# Fitting a minibinder to a Mor domain protein

The target was a Mor transcription activator domain-containing protein from Roseobacteraceae. Its site was largely helical, with hydrophobic side chains set among polar and charged ones.

Target sequence: MSHLPDNPTPDRPPAPEARPAIRYPRHPAHLDPYIEVLGPELAVSFLVMFGGAPLYFPDDPMGRSSAEHLIGAVRLRELGQRMPSNRVAIPMPKNWLIRALHAEGLSMPQICRTLKTSHSNVKRTLREARQGRYDD

Starting minibinder, 74 residues: QDLEELVRELFEEAIEAFRRGRRITAVFYEYYQRIYDIFGYDGDGSDEEARRRIREFLAELYAELRREEERRRQ

All structures and outcomes here were computed predictions rather than measurements, and real binding may differ.

The binder initially engaged the site mainly through two helices. On helix 2, Tyr29 lay against target Val48, Leu101, Leu106 and Thr114. On helix 3, Arg55, Leu58, Ala59 and Tyr62 covered a surface that included target Leu42, Met49, Phe50 and Leu70.

## The contact face of helix 2

The first variant had valine in place of Ala26 and ranked about the same as the start. Alanine had made no consistent contact, and the larger valine only grazed target Glu104, apparently adding little buried surface. The edit was not kept.

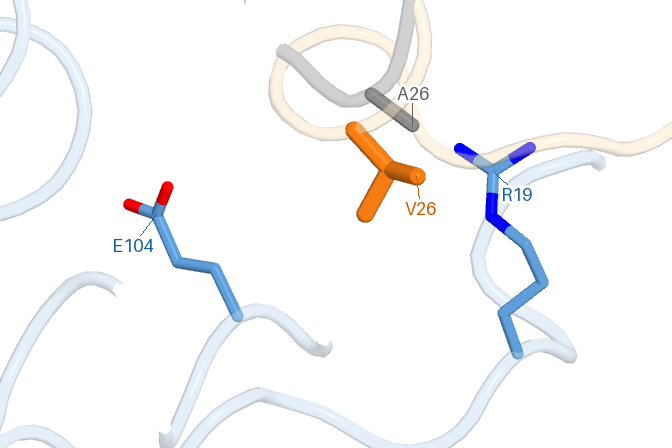
Valine in place of Ala26, with the old side chain gray, the new one orange, and target Arg19 and Glu104 blue. In every panel, a dashed line is a polar contact in that particular model; the text goes by what most predictions agree on, which may be fewer bonds.

Alanine in place of Gln33, together with leucine in place of Arg72, left predicted binding essentially unchanged. Gln33 had hydrogen-bonded to target Thr114 and the backbone of Gln110, whereas alanine retained only the contact with target Arg113. Leu72, at the end of helix 3, brushed target Pro13 and Pro16. A new hydrogen bond from binder Tyr32 to the backbone of target Val48 may have offset the losses. The start remained the running best.

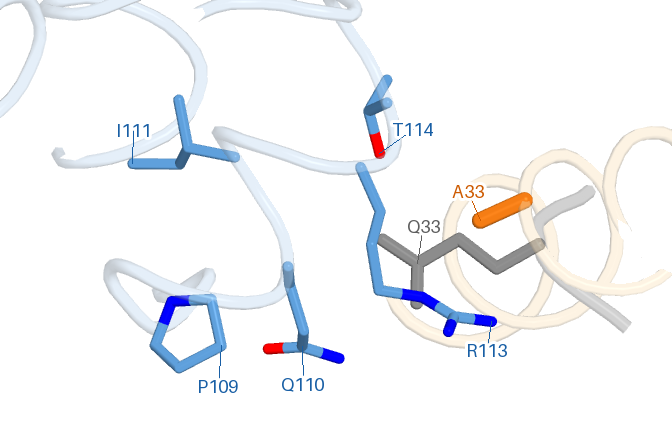
Alanine in place of Gln33, with target residues including Gln110, Arg113 and Thr114.

## The contact face of helix 3

Phenylalanine in place of Leu58 was predicted to weaken binding and was dropped. Leucine had rested against target Met49, where a rigid aromatic ring may have been too bulky. The variant could not be placed reliably on the target, so that explanation remained an inference.

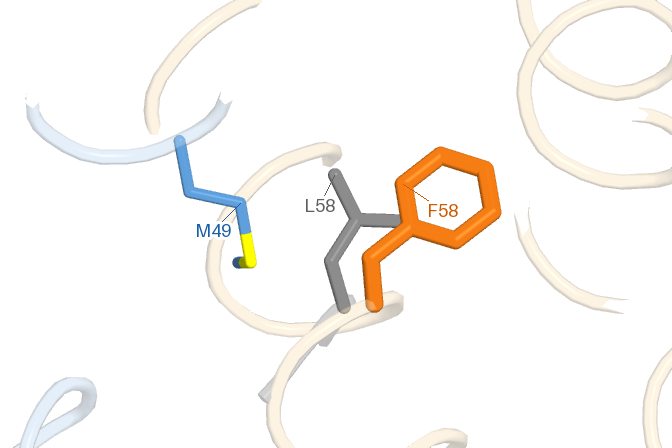
Phenylalanine in place of Leu58, beside target Met49.

A variant with glutamate in place of Gln33, asparagine in place of Ala59 and leucine in place of Glu68 ranked worse and was set aside. Its position on the target was uncertain. Ala59 had sat against target Ser66, His69 and Leu70, perhaps leaving little room for a polar amide. However, glutamate also removed a hydrogen-bond donor at position 33, so no edit could be singled out. Glu68 had made no lasting contact.

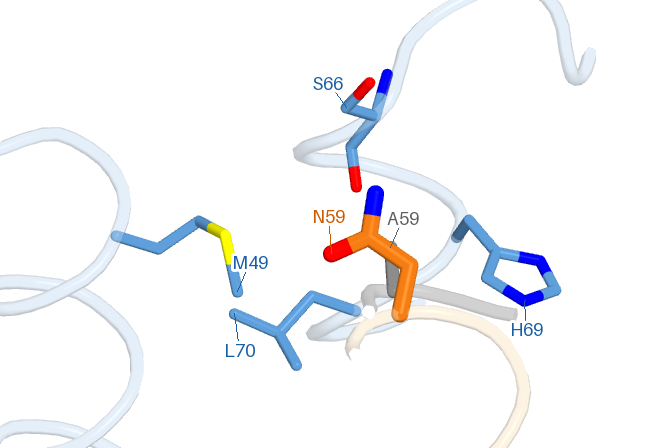
Asparagine in place of Ala59, among target Met49, Ser66, His69 and Leu70.

With glutamate in place of Arg52, the design ranked far better and became the running best. Arginine had found no stable partner, while glutamate hydrogen-bonded to both the backbone and side chain of target Ser66. A carboxylate can accept bonds from a backbone NH and a hydroxyl together, which probably anchored this part of helix 3. Binder Glu60 also met target His69, and binder Ala59 lost contact with Ser66.

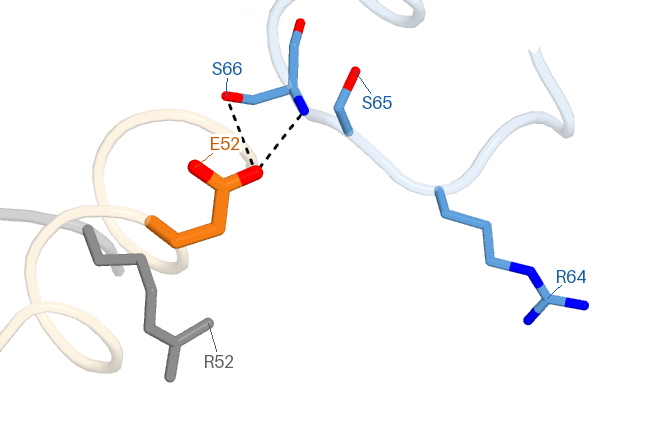
Glutamate in place of Arg52, with target Arg64, Ser65 and Ser66.

Glutamine in place of Glu30 and asparagine in place of Glu52 were together predicted to impair binding, and neither was retained. The shorter, neutral asparagine made none of the bonds to target Ser66. That seemed the likelier cause, although position 30 on helix 2 also lost a faint contact with target Gln110.

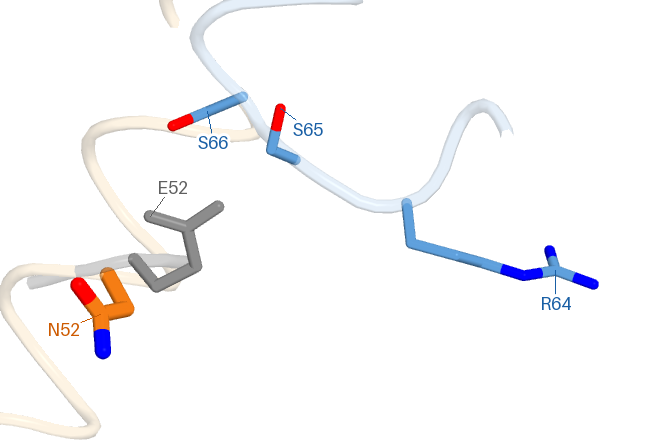
Asparagine in place of Glu52, with target Arg64, Ser65 and Ser66.

Methionine in place of Glu56 was predicted to strengthen binding and joined Glu52 in the running best. Glutamate had only skimmed target Ser66 and His69. Methionine settled against both and reached target Arg64, while binder Glu52 fitted more closely against Ser66. A flexible, uncharged chain plausibly covered this surface better, even though binder Glu60 lost its contact with target His69.

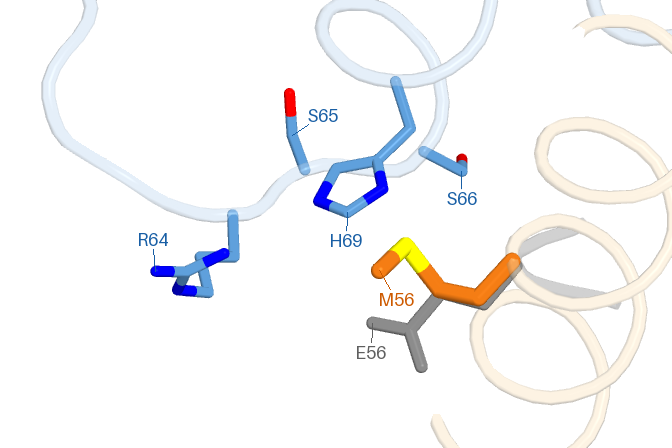
Methionine in place of Glu56, with target Arg64, Ser65, Ser66 and His69.

Combining phenylalanine in place of Tyr32, asparagine in place of Met56 and leucine in place of Ala59 gave a variant that ranked far worse and was discarded. No dependable binding arrangement emerged. Leucine may have crowded target His69 and Leu70, and asparagine may have given up methionine's packing. The effect of removing the Tyr32 hydroxyl, near target Val48, could not be separated from these.

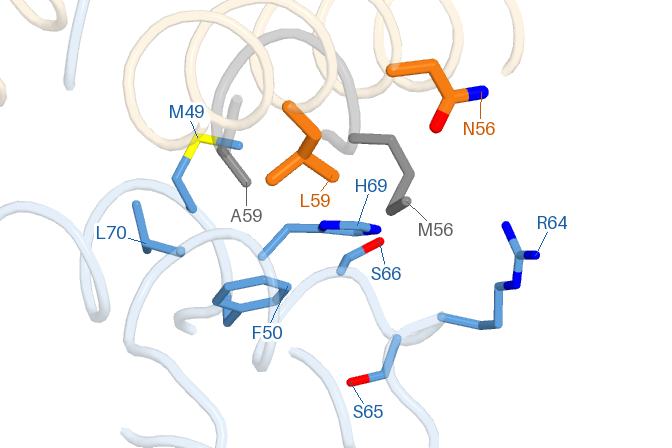
Leucine in place of Ala59 and asparagine in place of Met56, with target residues including Arg64, Ser66, His69 and Leu70.

## Helix 2 and the patch around target Leu106

Glutamate in place of Arg22, paired with phenylalanine in place of Tyr29, made no appreciable difference to the ranking, so the running best stood. Without the hydroxyl, position 29 lost its hydrogen bonds to target Ser45, but the ring kept its neighbours and added target Val44. This suggested that the ring mattered more than the hydroxyl. In the binder's loop, Glu22 made only glancing contact with target Arg19, while Glu30 on helix 2 gained a hydrogen bond to target Gln110 and a salt bridge to target Arg113.

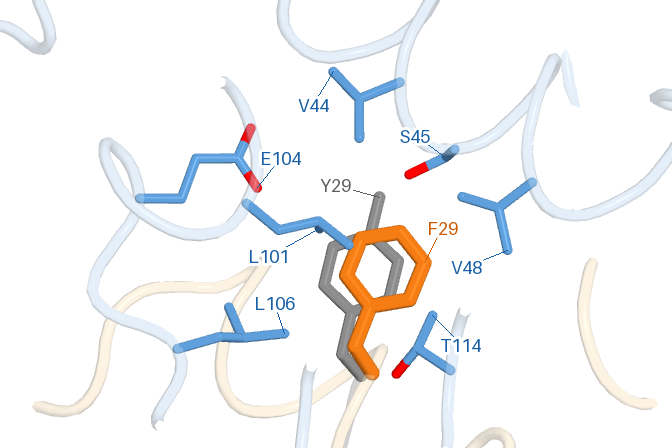
Phenylalanine in place of Tyr29, with target residues including Val44, Ser45, Val48 and Leu106.

A variant carrying valine in place of Ala26 and phenylalanine in place of Tyr29 was predicted to bind better, and both edits were carried forward. Phe29 made the same contacts as in the preceding variant, but Val26 now lay against target Gly105 and Leu106. Binder Thr25 gained a hydrogen bond to target Glu41, and binder Phe28 met target Ser45 and Met49. Neither edit had improved the ranking in its earlier setting. Sitting one helical turn apart, they may have formed a joint hydrophobic surface.

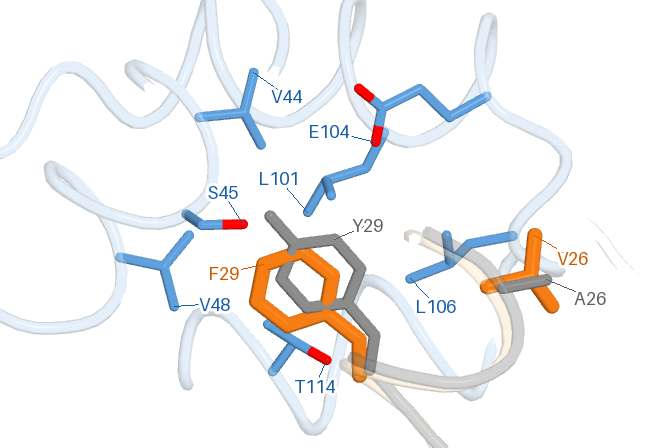
Phenylalanine in place of Tyr29 and valine in place of Ala26, with target residues including Val44, Val48, Leu101 and Leu106.

## Helix 1 and the polar borders of the site

Arginine in place of Glu12 ranked level with the running best and was not adopted. Neither side chain at this helix 1 position engaged the target, which probably explained why reversing the charge mattered so little.

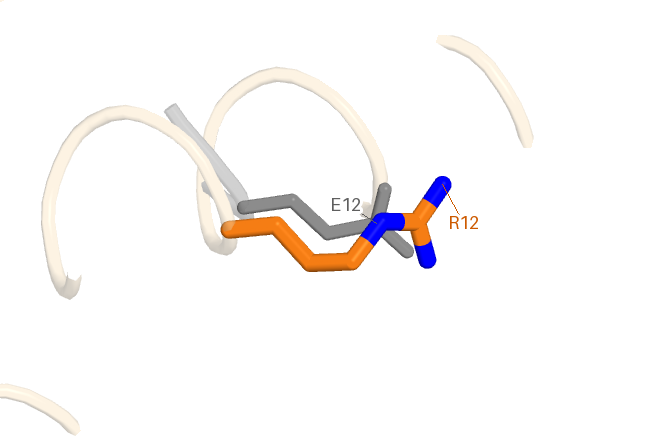
Arginine in place of Glu12, with no target residue near enough to be drawn.

With glutamine in place of Tyr62 and leucine in place of Arg72, predicted binding held steady, and neither edit was kept. Tyrosine had contacted target Leu42, Ser45 and Leu70. Glutamine lost Leu42, retained Leu70 and hydrogen-bonded to Ser45, possibly an even exchange. Position 72 loosened its contact with target Pro16, while binder Arg23 and Thr25 gained hydrogen bonds to the target backbone.

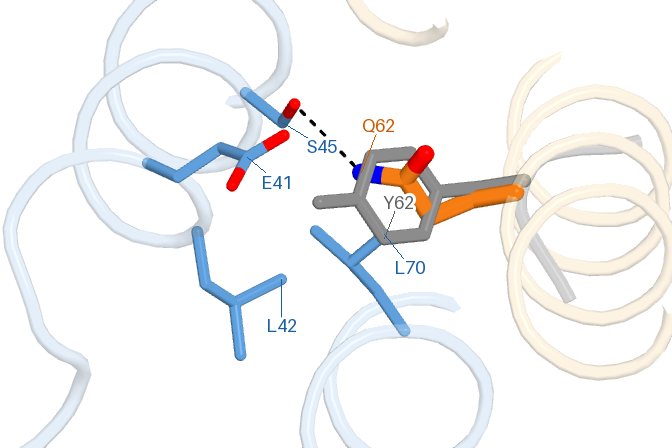
Glutamine in place of Tyr62, with target Glu41, Leu42, Ser45 and Leu70.

Phenylalanine in place of Arg23, leucine in place of Glu52 and phenylalanine in place of Arg55 were jointly predicted to weaken binding greatly and were dropped. The modelled complex was too uncertain to interpret. Previously, binder loop residue Arg23 had touched target Ile22 and the like-charged Arg19 and bonded to the backbone of Pro20, while binder Glu52 and Arg55 had both bonded to target Ser66. None of the nonpolar replacements could supply such side-chain hydrogen bonds, a plausible reason for the decline.

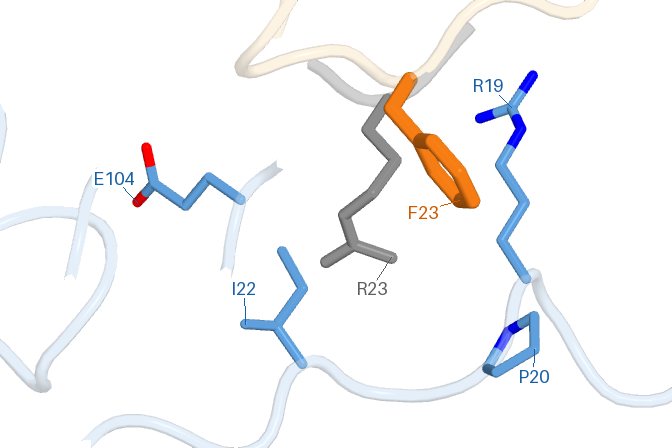
Phenylalanine in place of Arg23, with target Arg19, Pro20, Ile22 and Glu104.

Glutamine in place of Glu69 ranked about the same, leaving the running best unchanged. Neither residue, late in helix 3, made a persistent target contact. Binder Thr25 and Arg66 lost their polar links to target Glu41 at no evident cost.

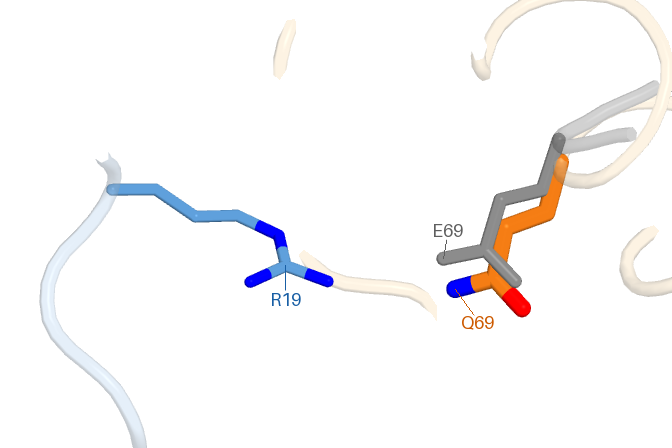
Glutamine in place of Glu69, with target Arg19.

Leucine in place of Glu52, this time alone, ranked far worse, so glutamate stayed. Leucine made no stable contact, and the hydrogen bonds from binder positions 52 and 55 to target Ser66 disappeared, as did the salt bridge from binder Arg66 to target Glu41. Taken with arginine and asparagine, this suggested that position 52 needed a hydrogen-bond acceptor with glutamate's reach or charge.

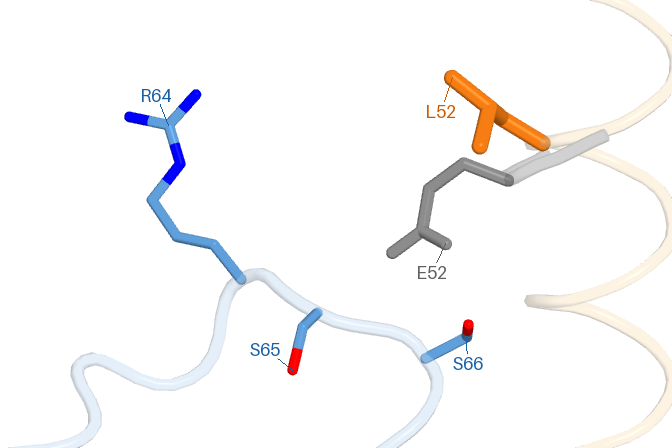
Leucine in place of Glu52, with target Arg64, Ser65 and Ser66.

Leucine in place of Thr25, glutamate in place of Tyr36 and arginine in place of Glu69 were together predicted to improve binding, and all were kept. On helix 2, Leu25 gave up threonine's hydrogen bond to target Glu41 but lay against Glu41, Val44 and Glu104. Positions 36 and 69, previously unengaged, formed salt bridges with target Lys116 and Glu41, respectively. Binder Tyr62 and Arg66 gained hydrogen bonds, while Phe28 lost its contacts. Both packing and charge pairing may have helped, but no variant isolated their shares.

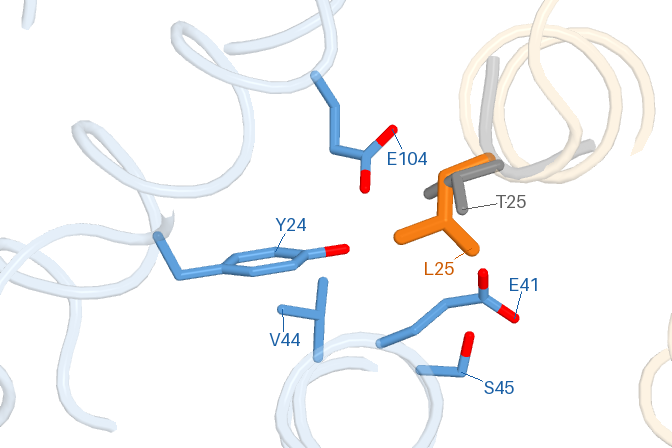
Leucine in place of Thr25, with target Tyr24, Glu41, Val44, Ser45 and Glu104.

## The whole interface

That last variant was the best overall and ranked far better than the start. It carried Leu25, Val26, Phe29, Glu36, Glu52, Met56 and Arg69, and its interface was predicted with confidence.

Final sequence: QDLEELVRELFEEAIEAFRRGRRILVVFFEYYQRIEDIFGYDGDGSDEEARERIRMFLAELYAELRRERERRRQ

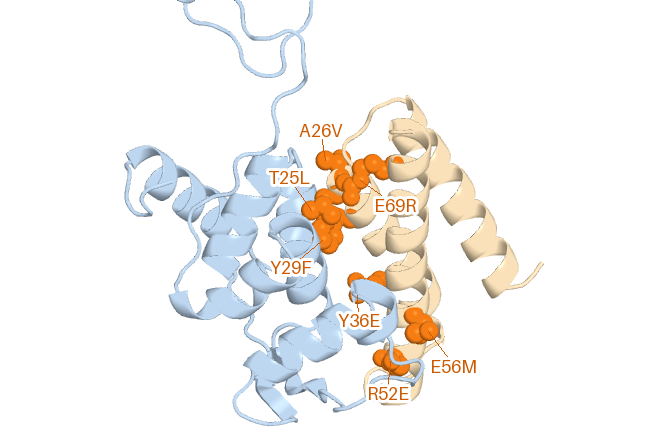
The final complex, with the target pale blue, the binder pale orange, and side chains that differ from the start as orange spheres.

On binder helix 3, the predictions most clearly favored glutamate at 52, bonded to target Ser66 alongside binder Arg55. They also favored methionine at 56 against target Ser66 and His69, and leucine at 58 against target Met49. On helix 2, they favored a hydrophobic group at 25, 26 and 29 facing target Val44, Val48 and Leu106. An acid at 36 and a base at 69 complemented target charges, though these were favored only as part of a combination.

The edits to avoid, by these predictions, were removal of the carboxylate at 52 and phenylalanine at 58. Enlarging Ala59 also looked unfavorable, with less certainty because it was never edited alone.